# Editing a minibinder against an SIS domain-containing protein

The target is an SIS domain-containing protein from Desulfuromonas: MSDSKLFSLFQEHNQAMEQSLALSADMLDPLASALAESFAQGQRLFLLGSGTLAPVAAAIAQSFSYQLNMERPSLPAVSLEPSAGVASALVAAEDYSRVYSGPLQALAQPGDQLVIFDSTADPAVITAAQLAQDIGCAVTVFCTIDSAPWHDVAVSALAPIPETPAGRAAEVLLFLGHALCQMVESELFGM

The starting design is an 87-residue minibinder: DDDDRLREFLRRLYREFMDMDDDEARAFIADLLDDGYDFDDDLRDLLDDFERAEDHSRRERRRVFFRALKALFGDDYEDFFRKRQRR

Predicted complex (target, then binder):
């Protein structure tokens, strides 16, 4: 029973989760409070998932902007993933570095929040973080790879996620994003 | 227009409440409890606990404010969170 492939995968998931919580738990409460305050001030949350984490960022944005487990007012959250057409056009124009910073320039305002799930350290992601800070946004990064590229970027918070298979990292970040959403809901809607 | 005015009023009220010191915040909640609004038991307990506490975290103040807001304004409290119209 404990030797089944399914149980082995469950153990891998639990280990990745436990390690990630040990590294990031102290940051989650302050981040949830910062997000709650930002929403209370009428400001917006932007989510960015690089690489295979883009769907994770989109799911979490949806949890804020529609609902997760409770009926409540929509919170203004937007995922920055491009459409396939926009991404293709930017590659063709040799301008892919603007894939995230372009939308941020158009939409973000001082006091908005940017949360990044980074698996790539792609220059486009770094550029977006730098632009967000120049605008006056607070930037939080959950990094699933070597965080050294982020050390020269003065982000508001940086949380390493243990280097794990991409699927496990996605599971961890989906949980953390859902937890943040519920923690914000607790502060704003009394759950 | 009327929705924009309500939203601005509620956001101003939020900022004023969050900026109060603990004695002022307790007094504000005490006055709210004395005004005879028909709060449910869970909210009344929350407000009573807030009034008795020596100090309050910002998280606790947000929870109290928005629970009271929903009770006082019903569905209109949702206007607090609506995206700002283009100006």
């Amino acid at each position: 029973m404990s030797d089944s492939k399914l149980f082995s995968l469950f153990q891998e998931h639990n280990q990745a989760m436990e390690q990630s919580l040990a590294l990031s738990a102290d940051m989650l409460d302050p981040l949830a409070s910062a997000l709650a305050e930002s929403f209370a001030q009428g400001q917006r949350l932007f989510l960015l998932g690089s690489g295979t984490l883009a769907p994770v960022a989109a799911a979490i944005a949806q949890s804020f902007s529609y609902q997760l487990n409770m009926e409540r007012p929509s919170l203004p959250a937007v995922s920055l993933e491009p459409s396939a057409g926009v991404a293709s056009a930017l590659v063709a124009a040799e301008d892919y570095s603007r894939v995230y910073s372009g939308p941020l320039q158009a939409l973000a305002q001082p006091g908005d929040q940017l949360v990044i799930f980074d698996s790539t350290a792609d220059p486009a992601v770094i550029t977006a973080a730098q632009l967000a800070q120049d605008i006056g946004c607070a930037v939080t990064v959950f990094c699933t790879i070597d965080s050294a590229p982020w050390h020269d970027v003065a982000v508001s918070a940086l949380a390493p996620i243990p280097e794990t298979p991409a699927g496990r990292a996605a599971e961890v970040l989906l949980f953390l994003g859902h937890a943040l959403c519920q923690m914000v809901e607790s502060e704003l809607f009394g759950m | 227009d009327d929705d924009d005015r309500l939203r601005e009023f509620l956001r101003r009220l939020y900022r004023e409440f969050m900026d109060m010191d603990d004695d002022e915040a307790r007094a504000f909640i005490a006055d709210l409890l004395d005004d005879g609004y028909d709060f449910d038991d869970d909210l009344r307990d929350l407000l009573d606990d807030f009034e008795r506490a020596e100090d309050h975290s910002r998280r606790e103040r947000r929870r109290v404010f928005f629970r009271a807001l929903k009770a006082l304004f019903g569905d209109d409290y949702e206007d607090f969170f609506r995206k700002r119209q283009r100006r």

The site combines two helical stretches of the target, S33 to Q41 and S186 to F189, with nearby loops and the strand residue R44. It offers acidic side chains, including E37 and E187, alongside nonpolar ones such as A40, P73, L75, L188 and F189. The binder faces it with helix 1, helix 4 and the loop that follows.

All structures and effects on binding here are computed judgments from a model of the interface, not measurements. Each candidate edits the running best, initially the starting design.

## 1. Y77R/E78R

In binder helix 4, Y77 rests against target F189 and E78 against target P73. With arginine at both positions, predicted affinity decreases sharply, and no reliable pose emerges. Positive charges may suit this nonpolar patch poorly, though neither edit can be blamed individually.

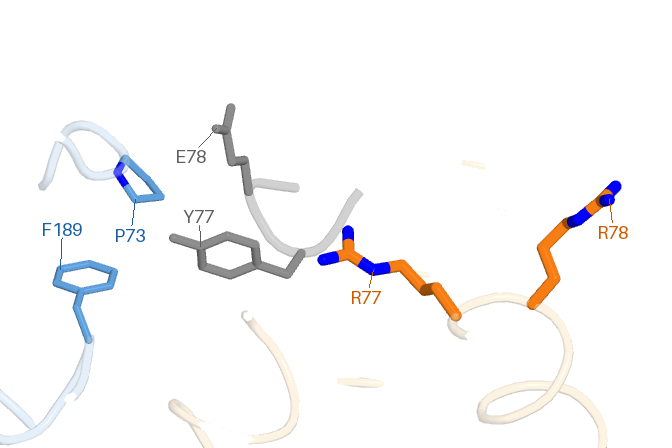
Y77R/E78R overlaid on the earlier pose near target P73 and F189, with old side chains gray, new ones orange and target residues blue. Each close-up shows one of several predicted models, with close polar atoms joined by dashes; only those that persist from model to model count as bonds in the text.

## 2. F81V

F81, in the binder loop after helix 4, touches target P73, L75, L188 and F189. The valine candidate ranks far lower and cannot be placed with confidence. Valine is still hydrophobic, but probably too short to span these residues.

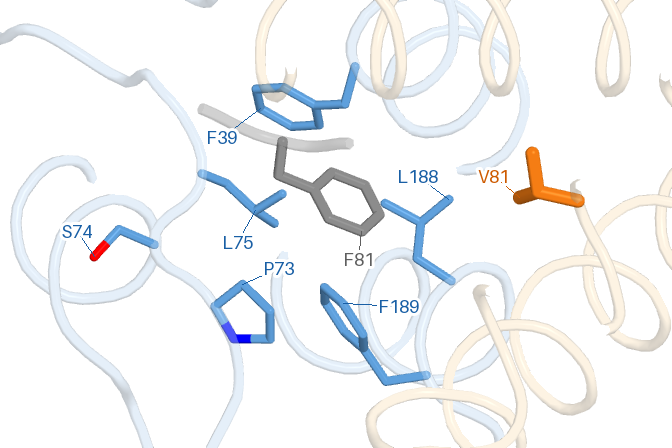
F81V on the earlier pose, among target P73, L75, L188 and F189.

## 3. R59E

R59 in binder helix 4 forms salt bridges with target D29 and E187, and hydrogen bonds with target S33 and the D29 backbone. Reversing its charge makes predicted binding weaker. The pose is uncertain, but glutamate plausibly forfeits both salt bridges.

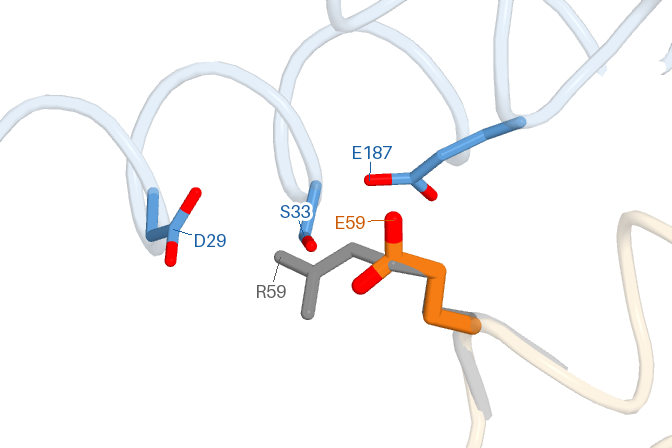
R59E on the earlier pose, beside target D29, S33 and E187.

## 4. R62T

One helical turn along, binder R62 pairs with target E37 and E187 and lies against target A36. Threonine brings a large decrease in predicted affinity, with no dependable pose. A short, neutral side chain presumably cannot link the two acids.

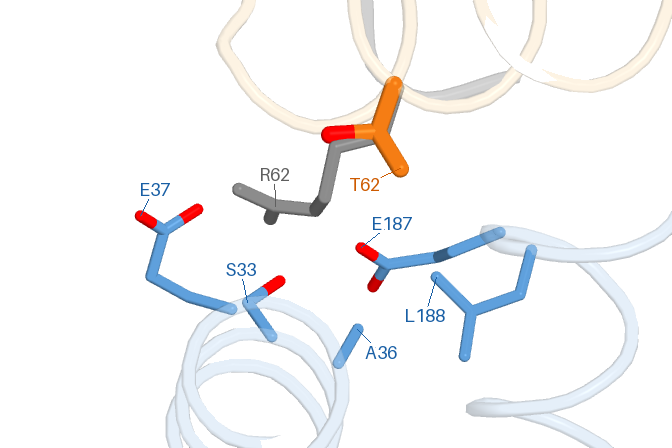
R62T on the earlier pose, near target A36, E37 and E187.

## 5. R63K

Binder R63, also in helix 4, hydrogen-bonds to target S186 and touches target E187. Lysine leaves predicted binding essentially unchanged. It keeps both contacts, suggesting that either long, basic side chain serves. The running best retains R63.

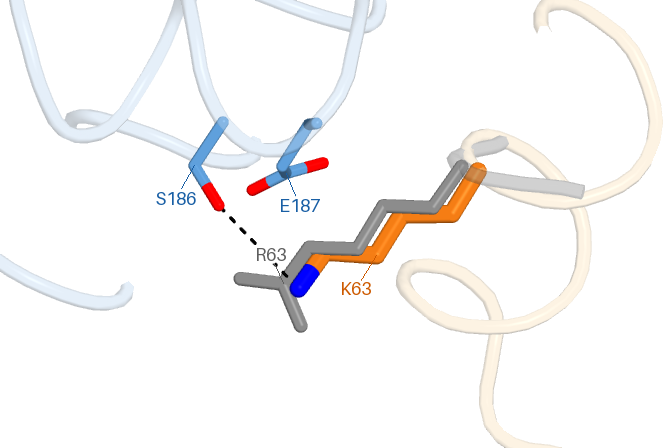
R63K beside target S186 and E187.

## 6. R59N

This edit puts a neutral amide in place of the binder arginine that engages target D29, S33 and E187. Predicted binding is much weaker, and the pose is unresolved. Asparagine can form hydrogen bonds, but likely lacks the reach and charge to replace arginine.

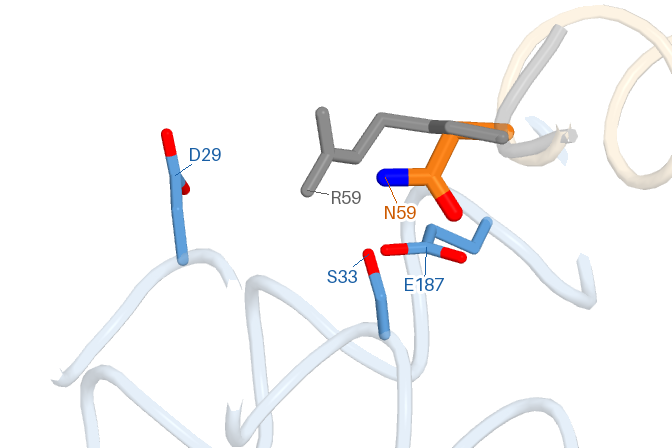
R59N on the earlier pose, with target D29, S33 and E187.

## 7. R59Y

Tyrosine now replaces the same arginine opposite target D29 and E187. The candidate ranks far lower, without a trustworthy pose, so size alone seems insufficient. The contacts do not explain why tyrosine and asparagine fare worse than glutamate.

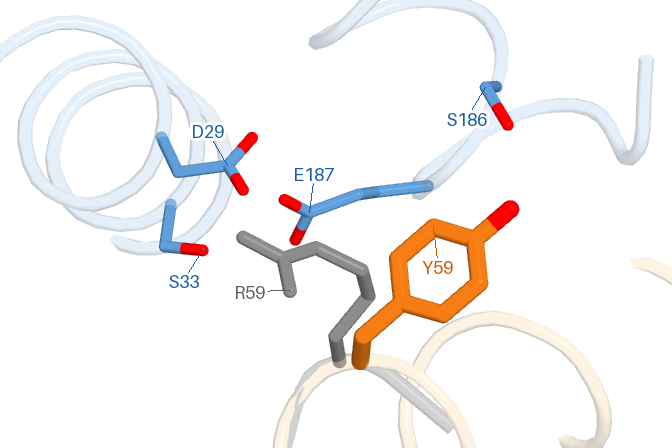
R59Y on the earlier pose, near target D29, S33, S186 and E187.

## 8. L46F/K83P

L46 in binder helix 3 has no consistent target contact, while K83 in the binder loop sits near the like-charged target R44. Predicted affinity increases, and both edits enter the running best.

P83 nestles against target R44 and P76, whereas F46 makes no lasting contact. Binder F81 also gains target F39, and binder R84 forms a backbone hydrogen bond with target G42. Relieving repulsion and stiffening the loop could explain the gain, but neither edit is tested alone.

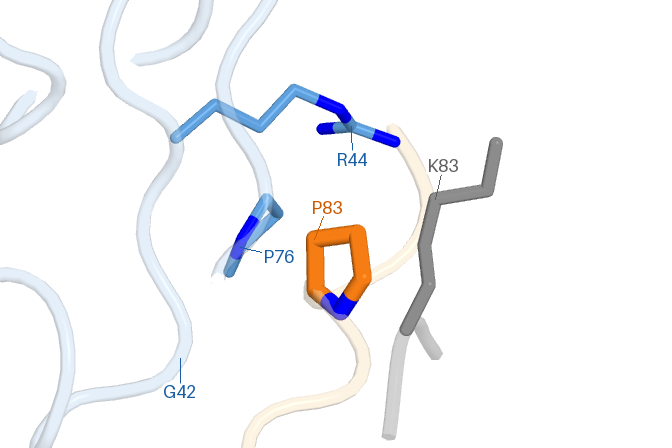
K83P beside target G42, R44 and P76.

## 9. F81I

In the new running best, binder F81 touches target F39, L75, L188 and F189. With isoleucine, predicted binding is weaker. I81 keeps only target F189, and binder Y77, R84 and Q85 lose contacts, although binder R11 and R62 gain some. As with valine, a branched aliphatic group apparently cannot cover the patch as the ring does.

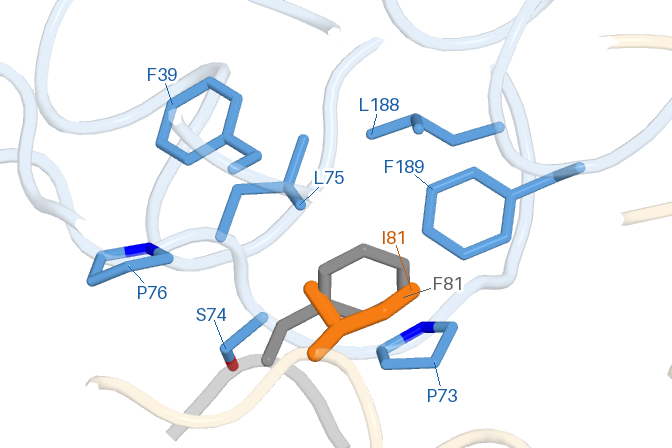
F81I among target F39, L75, L188 and F189.

## 10. R58F/R59V

In binder helix 4, R58 forms a salt bridge with target E37, and R59 with target D29 and E187. Making both hydrophobic decreases predicted affinity steeply and leaves no credible pose. Lost charge pairing is a likely cause, though each edit's share is unknown.

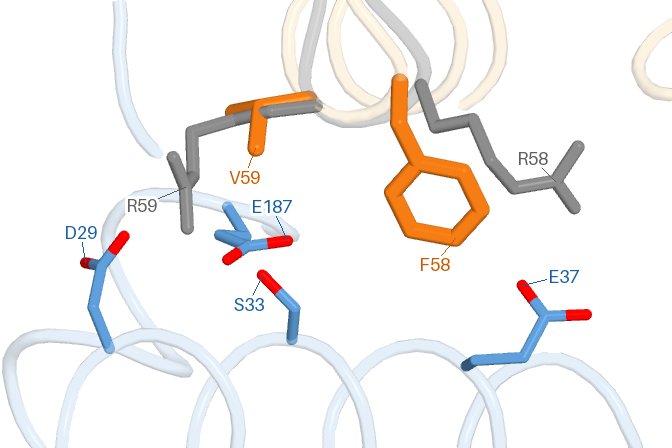
R58F/R59V on the earlier pose, facing target D29, S33, E37 and E187.

## 11. R62Y

Binder R62 still links target E37 and E187 while touching target A36. The tyrosine candidate ranks far lower, and its placement is uncertain. Together with R62T, this suggests that neither a small nor a large neutral residue replaces a positive charge between these acids.

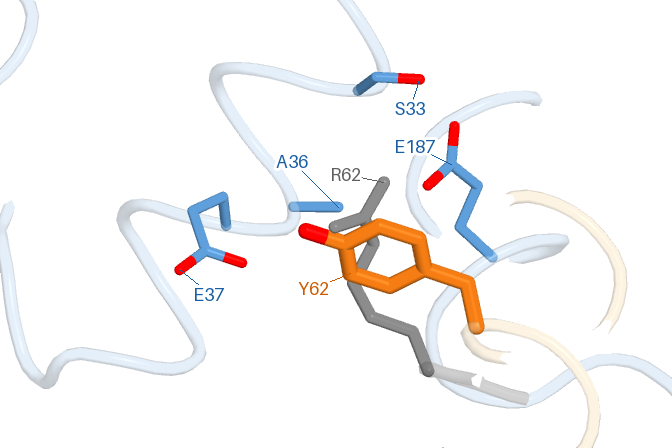
R62Y on the earlier pose, near target A36, E37 and E187.

## 12. R59L

Leucine takes the place of binder R59, the partner of target D29, S33 and E187. Predicted affinity decreases. L59 still leans against target E187, but the salt bridges and hydrogen bond disappear. Leucine seems to mimic arginine's hydrocarbon stem without replacing its charged tip.

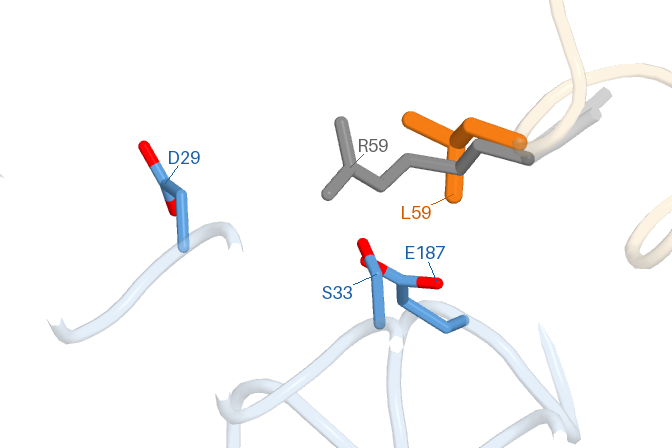
R59L with target D29, S33 and E187.

## 13. R84A

Binder loop residue R84 hydrogen-bonds with target Q41, G42 and R44, largely through backbone atoms. The alanine candidate ranks about level and is not carried forward. A84 preserves the backbone bond to target G42, while the other contacts lapse, as does a bond from binder Q85 to target Q109. The arginine side chain appears dispensable.

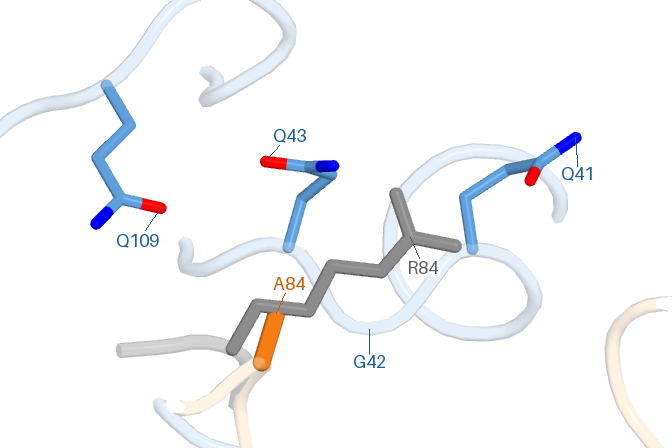
R84A near target Q41, G42, Q43 and Q109.

## 14. Y14K/F81I

Y14 in binder helix 1 hydrogen-bonds to target E37 and touches target A40, while binder F81 covers target F39, L75, L188 and F189. Predicted binding is far weaker with these edits, and no convincing pose results. Since F81I alone costs less, Y14K probably adds to the loss, perhaps by removing the ring's packing.

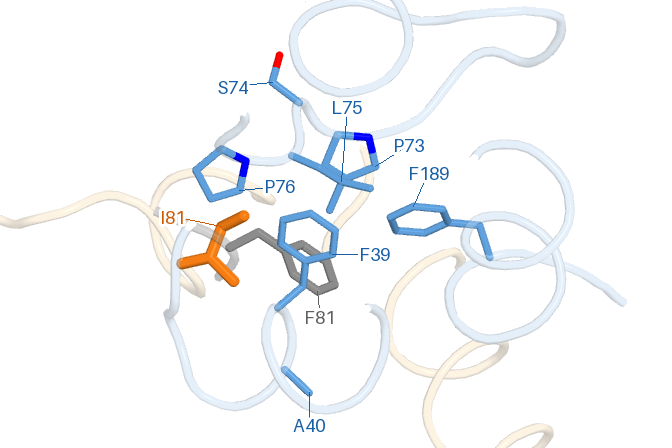
F81I on the earlier pose, among target F39, A40, L75 and F189.

## 15. K70R

K70 in binder helix 4 makes no persistent contact with the target. With arginine, predicted binding is stronger, and this candidate becomes the running best.

R70 hydrogen-bonds to the backbone of target L188 and G190 and touches target F189. Binder R63 and R67 gain bonds to the backbone of target M191, although binder R58 loses its salt bridge. Arginine's broad tip may engage several backbone oxygens more readily than lysine's does.

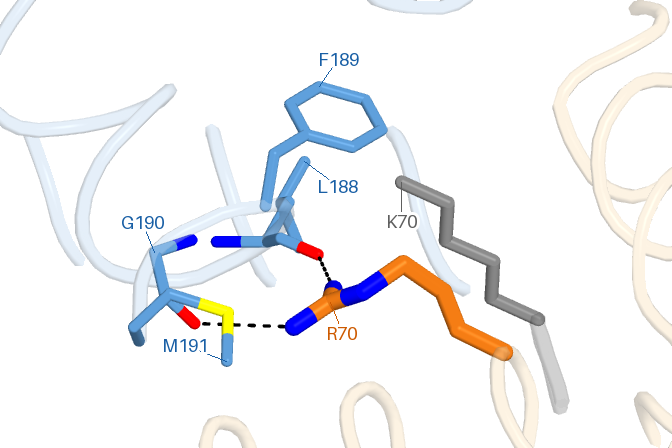
K70R beside target L188, F189, G190 and M191.

## 16. R67N

R67 in binder helix 4 touches target M191 and hydrogen-bonds to its backbone. The asparagine candidate ranks higher, and the edit is kept.

N67 bonds to the backbone of target F189 and G190 while still touching target M191. Binder F46, R63 and F66 gain contacts with target M191, G190 and F189, respectively, while binder R59 loses its links to target D29 and S33. The shorter amide may let the end of the target chain settle closer.

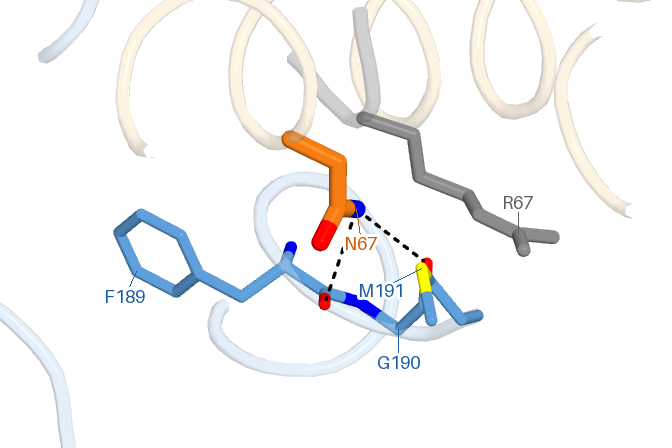
R67N beside target F189, G190 and M191.

## The final design

The overall best, L46F/R67N/K70R/K83P, ranks far higher than the start and has a confidently predicted interface: DDDDRLREFLRRLYREFMDMDDDEARAFIADLLDDGYDFDDDLRDFLDDFERAEDHSRRERRRVFFNALRALFGDDYEDFFRPRQRR

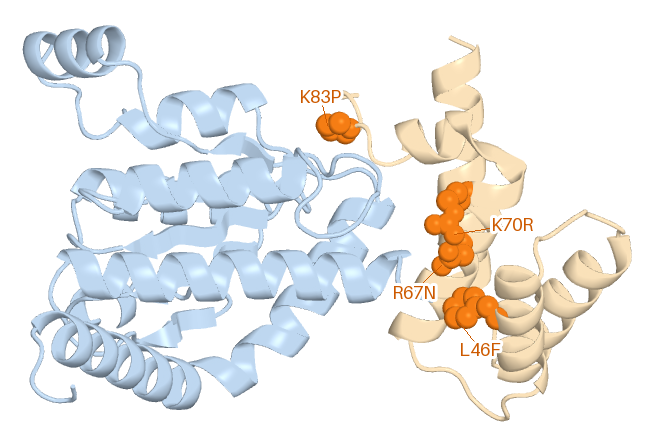
The final complex, with the target pale blue, the binder pale orange and the edited side chains as orange spheres.

## What this target wants from a binder

The predictions favor arginine at binder positions 59 and 62, facing the target's acids. Every replacement tried there ranks lower, although R59 merely rests against target E187 in the final model. Binder R58 again pairs with target E37 in that model.

They also favor aromatic cover for the nonpolar surface, most clearly binder F81, accompanied by Y14, F66, Y77 and F80. Smaller branched residues at binder position 81 are best avoided, and basic residues at 14, 77 and 78 are suspect, though tested only in paired edits.

Near the end of the target chain, the predictions prefer hydrogen-bond donors: binder N67, R70, and arginine or lysine at 63. R70 shows no steady contact in the final model, so its role there is uncertain. In the binder loop, they favor a backbone bond from position 84 to target G42 and, in combination with F46, proline at 83 in place of a positive charge beside target R44.